# Mutations in an antibody Fv directed at desulfoferrodoxin

The target, bacterial desulfoferrodoxin: MAKATFYKCNESGDIIVKLAGGSANPACCGKDMVELKANTTDAATEKHVPVVSVDGDVLTATVGEVEHPMLDEHFINFVYVETESGMLVKQLNPGEAPTASFNLNGEKAVAVYEYCNLHGLWVAEL

The starting Fv, each chain numbered sequentially: VH: EVQLVESGAEVKKPGSSVKVSCKASGDTFSNGATSWVRQAPGQGLEWMGGIFPLFDSTNYAQKFQGRVTITADESTSTAYMELSSLRSEDTAVYYCARGPSVDDKTTYASGGMDVWGQGTTVTVSS VL: QSALTQPASVSGSLGQSVTISCTGSSSDFGRYNRRSWYQQHPGKAPNLMIYDTTRPSGVSNRFSGSKSGNTASLTISGLQAEDEADYYCSSLRNNNRYVFGGGTKLTVL

Structure prediction before any mutation:
Amino acid sequence: MAKATFYKCNESGDIIVKLAGGSANPACCGKDMVELKANTTDAATEKHVPVVSVDGDVLTATVGEVEHPMLDEHFINFVYVETESGMLVKQLNPGEAPTASFNLNGEKAVAVYEYCNLHGLWVAEL
Amino acid sequence: EVQLVESGAEVKKPGSSVKVSCKASGDTFSNGATSWVRQAPGQGLEWMGGIFPLFDSTNYAQKFQGRVTITADESTSTAYMELSSLRSEDTAVYYCARGPSVDDKTTYASGGMDVWGQGTTVTVSS
Amino acid sequence: QSALTQPASVSGSLGQSVTISCTGSSSDFGRYNRRSWYQQHPGKAPNLMIYDTTRPSGVSNRFSGSKSGNTASLTISGLQAEDEADYYCSSLRNNNRYVFGGGTKLTVL
């Protein structure tokens, strides 16, 4: 299964994931969007790499080993779970805990991504 | 309780710079964001930028990019806004404002700019 | 700012209700944008009245906020003389930049 490709518009702050298609780079605000490379920003790994547990069909992700802040100006925007045949995503908001739970419905999770609006994309491979 | 006290009024000539200070008391200064908002006579509110010292994060409104510099001195709990190349249309009241702060027990905070300084009048005249 | 549109003025009589609208584009009021309302009396700093649709502690329950699509609304019920002020909406955009509406002058008749 192909890995998800995430892009950011630095002007608007928009984040997209490309689900299918060729080599065209998406554009926003008159510019090409920037492809996000997971685990490549200079920031605290212990606050950003998701900590994942699976109990039965329930996957719980907490960002991260040291809990990430959830402030209006600095927060985890979403958690994205890649499974063998699909994906699940939950949005998070400032003022909430940096955690998300997913029903896998018999799917096997292979990776968990999170996006921090200041420090970019991070992944825990399972 | 958080309180913000700004520096005194200033009269400046066109082409010079002004640096306004905003001293915070009553909370953990570095663990909250401080914004600068100005208001020209008879005009509306205009966000200029902000700083979040804990994350070494500074953000500016596009209109002021290149002319405004926002800094913080954590040891004195003081934020600064410096506006260069002053023009007569920069005559305004300059406010600092803060949102909720976080600490070891409160890592989730969301609430807008709920504390404001008294405002600093800057007059730019020839 | 052309980003958020408010009426220049509204008026109401003592004891009545008024609603002030604030309209932006989807980029102003996107999924993560938090909308707020501020009251400002002449010569005073602004005061936060509504964060998103929630009333901060200490704000009278006569003030309420709502949102639908690209429009945020501030409703003031039981108008009192001290409600006469300027009212500003704001949005914190996905790019961590704030924007304010142009302001609405409320006159209490």

Binding was never measured, and all structures and outcomes described here are computed predictions.

## Design 1: S to T at H:57, T to I at H:58, N to L at L:96

Following S to T at position 57 and T to I at position 58 of the heavy chain (H:), with N to L at position 96 of the light chain (L:), the Fv was predicted to bind more weakly than its parent, the best design so far. L:N96 had rested against target E73 and hydrogen-bonded to its backbone and to N117 (target residues carry no prefix). H:S57 had only grazed L118, and H:T58 had no lasting contact.

The variant could not be placed reliably on the target. Leucine cannot replace an amide's hydrogen bonds, which makes L:96 a plausible cause, although no mutation was isolated. The starting design remained the parent.

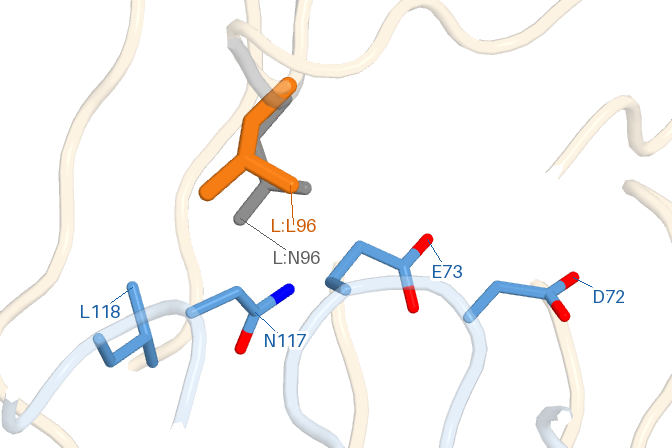
N to L at L:96, with the old side chain in gray, the new one in orange and target D72, E73, N117 and L118 in blue. Each close-up shows one of several predicted models, with close polar atoms joined by dashes; the discussion ignores those that don't recur across predictions.

## Design 2: V to E at H:102, A to V at H:109, S to F at H:110

Set against the parent, V to E at position H:102, A to V at H:109 and S to F at H:110 gave weaker predicted binding. In the parent's CDR-H3, H:V102 lay against L71, H:A109 paired backbone to backbone with M70, and H:S110 hydrogen-bonded to D72 while touching P94.

No dependable complex emerged. A charge beside L71, the loss of the serine hydroxyl or crowding by larger side chains could each have contributed. None of the mutations was kept.

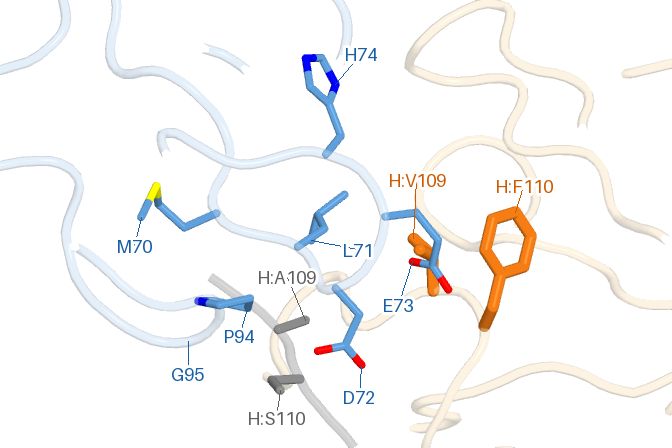
A to V at H:109 and S to F at H:110, laid onto the parent's pose near target M70, L71, D72 and P94.

## Design 3: Y to F at L:32

With Y to F at position L:32, binding was expected to stay level with the parent. This CDR-L1 tyrosine had leaned on F75 and N77 and hydrogen-bonded to the N77 backbone. Phenylalanine, which lacks the hydroxyl, held no steady contact, and the backbone bond from H:G111 to D72 also disappeared. The contacts do not explain why these losses cost so little. Tyrosine was retained.

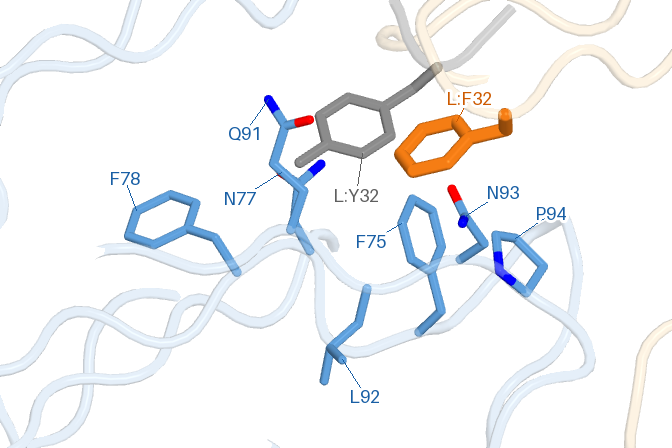
Y to F at L:32, with target F75, N77 and Q91.

## Design 4: R to F at L:34

For R to F at position L:34, the prediction was that binding deteriorated. The arginine, in CDR-L1, had formed a salt bridge with D72 and touched P94. The variant's position on the target was uncertain. A phenyl ring might suit a neighboring proline, but it cannot balance a carboxylate, so the lost charge pair is the likely explanation. Arginine stayed.

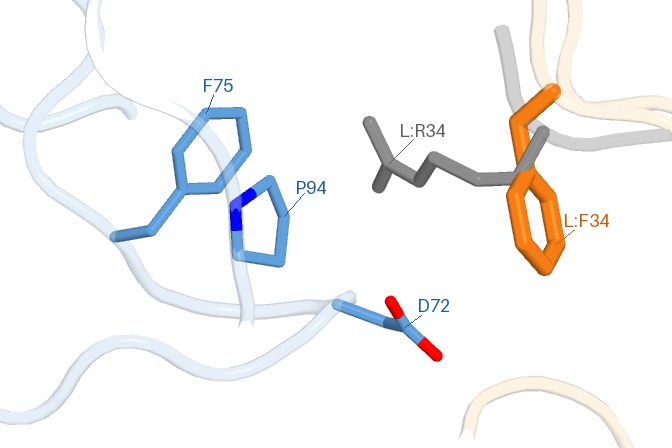
R to F at L:34, laid onto the parent's pose beside target D72, F75 and P94.

## Design 5: S to A at H:57

After S to A at position H:57, the Fv was modelled as binding about as strongly as before. Both side chains merely brushed L118 from CDR-H2, which suggests that the serine hydroxyl contributed little. Elsewhere, L:N96 lost its hydrogen bond to N117 without evident penalty. The parent was unchanged.

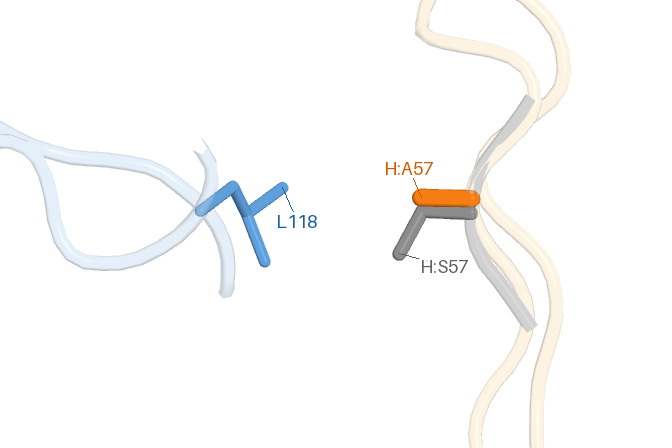
S to A at H:57, with target L118.

## Design 6: R to H at L:31

Compared with the parent, R to H at position L:31 came out stronger in predicted binding. Like the arginine before it, the CDR-L1 histidine lay against Q91 and hydrogen-bonded to it, so the contacts alone do not account for the gain. A neutral glutamine needs no charged partner, and a shorter side chain may give up less freedom on binding. This design became the parent.

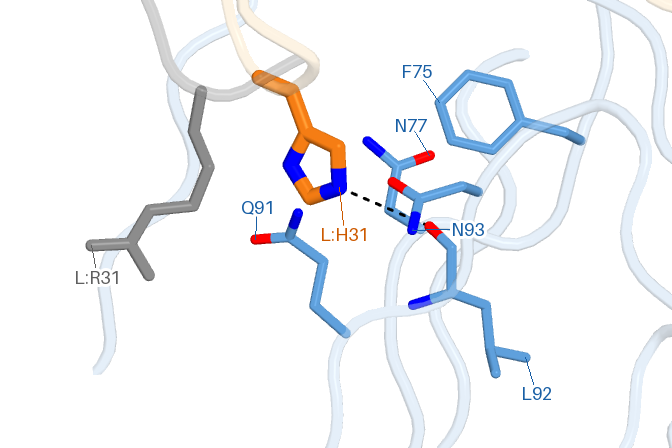
R to H at L:31, with target Q91, L92 and N93.

## Design 7: S to G at H:57

Once S to G at position H:57 was introduced, binding was expected to decrease relative to the parent. The serine had made only glancing contact with L118, yet the variant had no well-defined bound arrangement. Because alanine had been tolerated, the missing hydroxyl is an unlikely cause. Glycine also removes the beta carbon and frees the backbone, which may have loosened CDR-H2. The mutation was dropped.

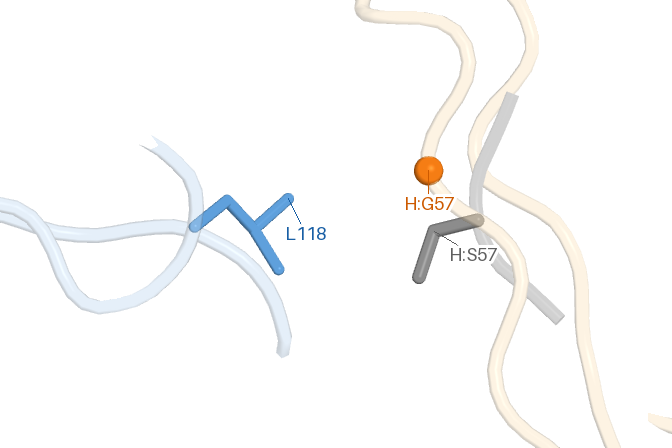
S to G at H:57, with target L118.

## Design 8: A to R at H:33, S to F at H:57, D to E at H:104

The upshot of A to R at position H:33, S to F at H:57 and D to E at H:104 was improved predicted binding. H:F57 settled against L118, which serine had scarcely reached. In CDR-H1, H:R33 touched E73 as alanine had, without forming a salt bridge. Neither acid at H:104 engaged the target steadily.

Other contacts shifted too. L:H31 reached N93 and hydrogen-bonded to it, and L:Y32 gained a bond to Q91, while H:F52 left L71 and H:Y108 no longer rested on E67 or P98. Covering a leucine with an aromatic ring is a reasonable source of the gain, as is placing positive charge near E73, but the credit cannot be divided. All three mutations were carried forward.

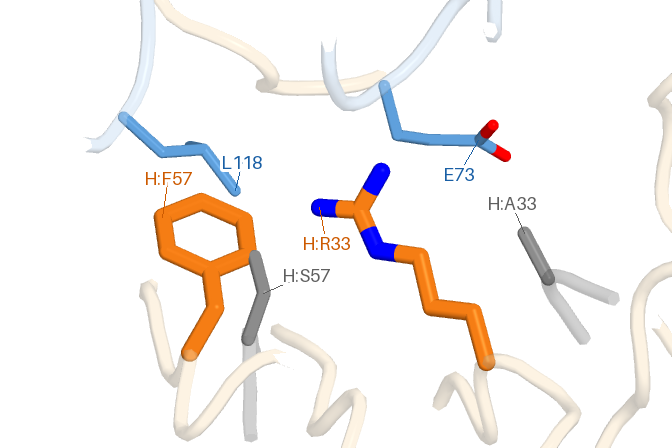
A to R at H:33 and S to F at H:57, with target E73 and L118.

## Design 9: R to E at L:34

Following R to E at position L:34, the Fv was predicted to bind far more weakly. The parent's arginine had lain against D72 in a salt bridge, and no trustworthy placement was found for the variant. Glutamate would set one carboxylate against another. Removing the charge with phenylalanine had been costly and reversing it was very costly, consistent with D72 favoring a cation here. The parent stood.

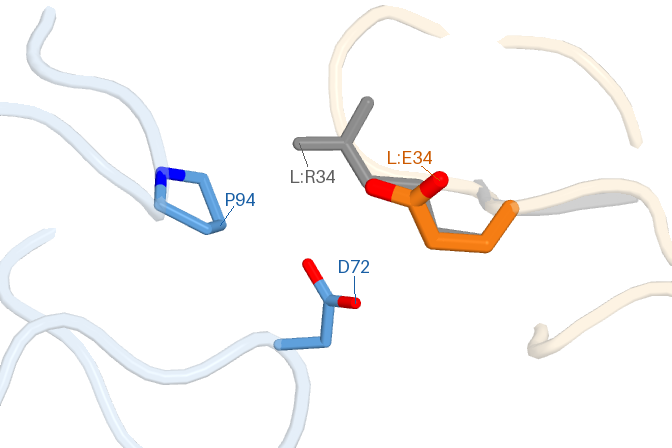
R to E at L:34, laid onto the parent's pose beside target D72 and P94.

## Design 10: L to K at L:92

Relative to the parent, L to K at position L:92 gave stronger computed binding. The CDR-L3 leucine had presented a nonpolar surface to the acidic D72 and E73. Lysine hydrogen-bonded to the D72 backbone, and its charge probably suited these surroundings even without a salt bridge.

Further along the loop, L:R93 gained a bond to the E11 backbone and contact with S12, and L:N94 bonded to N77. In exchange, H:Y108 withdrew from G95 and E96, and L:H31 lost its bond to Q91. This design became the parent.

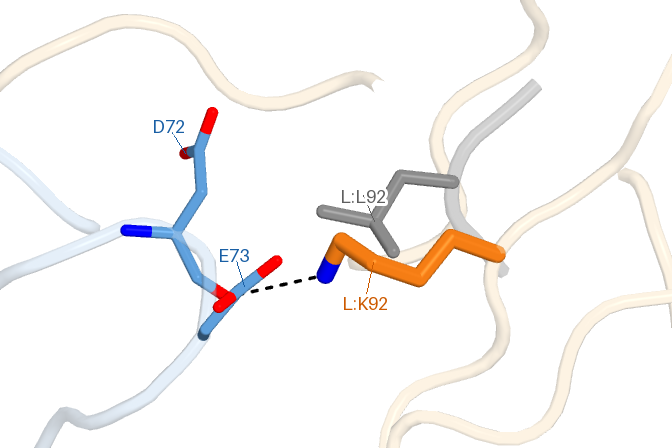
L to K at L:92, with target D72 and E73.

## Design 11: Y to R at L:32

With Y to R at position L:32, binding was expected to fall below the parent's. By now the tyrosine lay across F75, N77 and Q91, hydrogen-bonding to Q91 and to the backbones of target N77 and L92. Arginine preserved all of this except the bond to Q91, and H:Y108 regained G95. The missing bond may have mattered, or a flexible, charged chain may have fitted this neutral patch less well than a rigid ring. Tyrosine was kept.

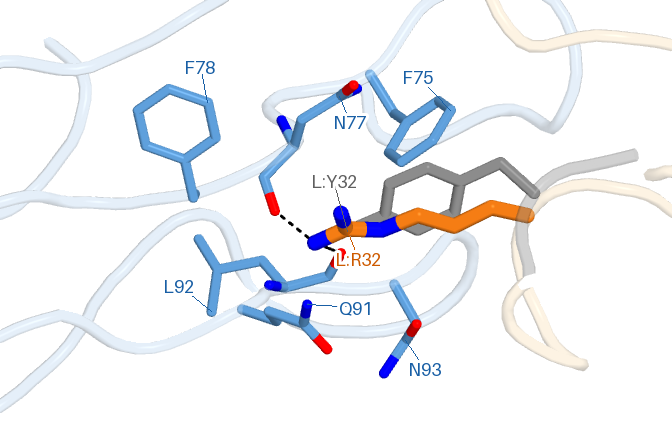
Y to R at L:32, with target F75, N77, Q91 and L92.

## Design 12: Y to D at L:32

For Y to D at position L:32, the result was a steep deterioration in predicted binding. Aspartate still touched F75 and hydrogen-bonded to N77, but it lost tyrosine's backbone bonds and its reach to Q91. A short carboxylate covers little surface and is expensive to remove from water. Together with the arginine result and the tolerance of phenylalanine in an earlier parent, this suggests a preference for an uncharged aromatic ring. The mutation was discarded.

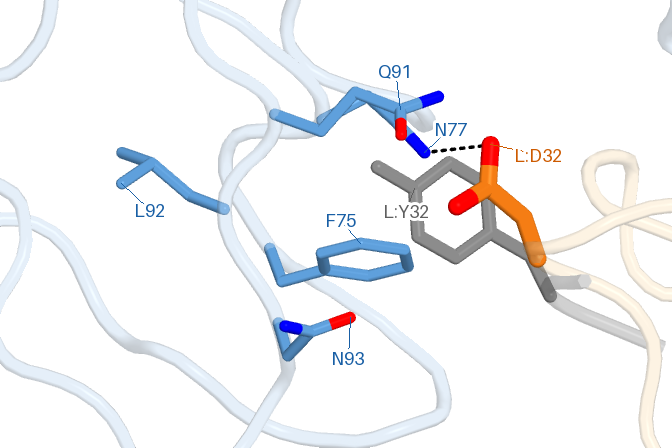
Y to D at L:32, with target F75, N77 and Q91.

## Design 13: F to Y at H:57

After F to Y at position H:57, the Fv was predicted to bind about as tightly as before. Either ring sat against L118, and H:Y108 picked up contact with G95. As with serine and alanine, a hydroxyl at this position appeared to make little difference. Phenylalanine remained in the parent.

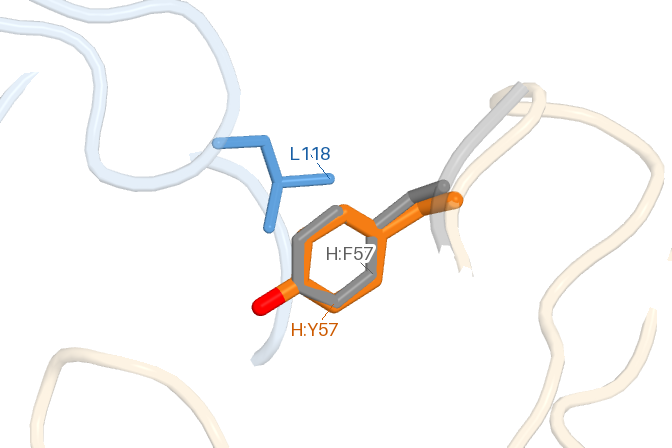
F to Y at H:57, with target L118.

## Design 14: R to P at L:93

Against the parent, R to P at position L:93 was far weaker in modelled binding. Arginine had bonded to the E11 backbone and touched S12, whereas proline made no persistent contact. Its neighbors suffered as well: L:N94 lost its bonds to N77 and N117, and L:N95 its bond to the N10 backbone.

Proline restricts the main chain and lacks an amide hydrogen, so it probably reshaped CDR-L3. New heavy-chain contacts, including a salt bridge from H:R33 to E73, did not compensate. Arginine was retained.

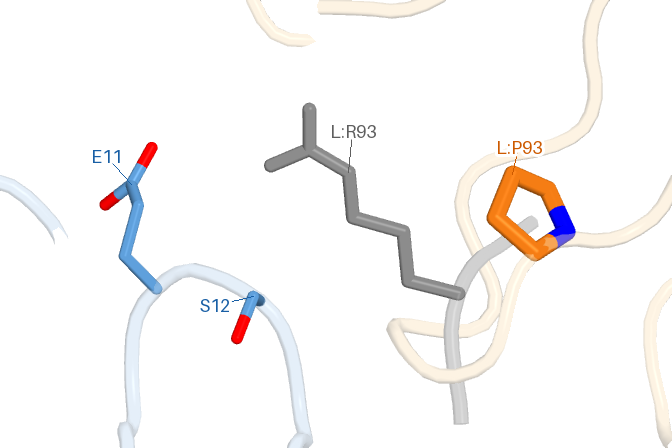
R to P at L:93, with target E11 and S12.

## Design 15: Y to F at H:108, G to I at H:111, N to S at L:94

Once Y to F at position H:108, G to I at H:111 and N to S at L:94 were combined, binding was expected to drop sharply from the parent's level. Both heavy-chain positions were already marginal. The ring at H:108 went from skimming M70 and L71 to skimming L71 and D72, and H:111 lost a faint contact with D72.

L:S94 kept the backbone bond to N117 but lost asparagine's bonds to N77 and the G13 backbone. Serine may be too short to bridge these sites, although isoleucine in place of glycine could also have strained CDR-H3. None of the mutations was adopted.

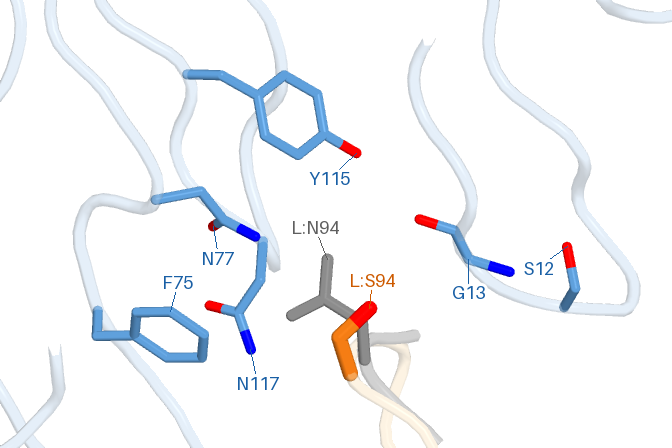
N to S at L:94, with target G13, N77 and N117.

## The resulting Fv and the target's preferences

The best overall was design 10: VH: EVQLVESGAEVKKPGSSVKVSCKASGDTFSNGRTSWVRQAPGQGLEWMGGIFPLFDFTNYAQKFQGRVTITADESTSTAYMELSSLRSEDTAVYYCARGPSVDEKTTYASGGMDVWGQGTTVTVSS VL: QSALTQPASVSGSLGQSVTISCTGSSSDFGHYNRRSWYQQHPGKAPNLMIYDTTRPSGVSNRFSGSKSGNTASLTISGLQAEDEADYYCSSKRNNNRYVFGGGTKLTVL

It carried R to H at L:31, L to K at L:92, A to R at H:33, S to F at H:57 and D to E at H:104. Its predicted binding was far better than that of the starting Fv, and its interface was modelled with moderate confidence.

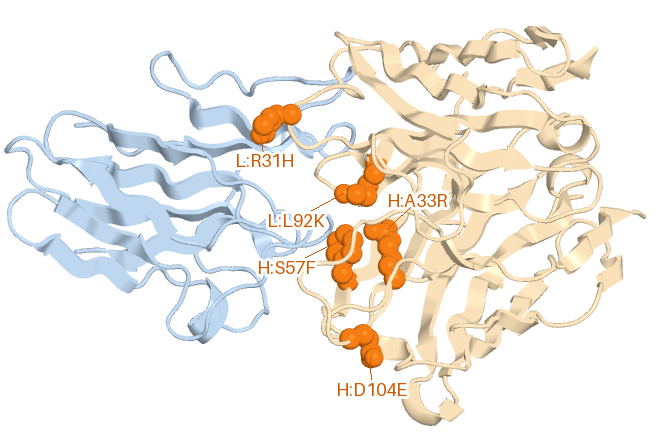
The whole final complex, with the target in pale blue, the Fv in pale orange and side chains that differ from the start as orange spheres.

The predictions favored cations and hydrogen-bond donors around the acidic D72 and E73, supplied by L:R34, L:K92, L:Y51 and L:N96. They favored an uncharged aromatic residue at L:32, over F75, N77 and Q91, and histidine over arginine at L:31. A polar CDR-L3 held the target's N10 to G13 segment, largely through bonds from L:R93, L:N94, L:N95 and L:R97 to its backbone. Nonpolar H:F55, H:F57 and H:V102 covered L71 and L118, with tyrosine serving about equally well at H:57.

The predictions disfavored removing or reversing the charge at L:34, a charged residue at L:32, glycine at H:57 and proline at L:93. Replacing the asparagines at L:94 and L:96 also looked risky, though that evidence came only from combined mutations.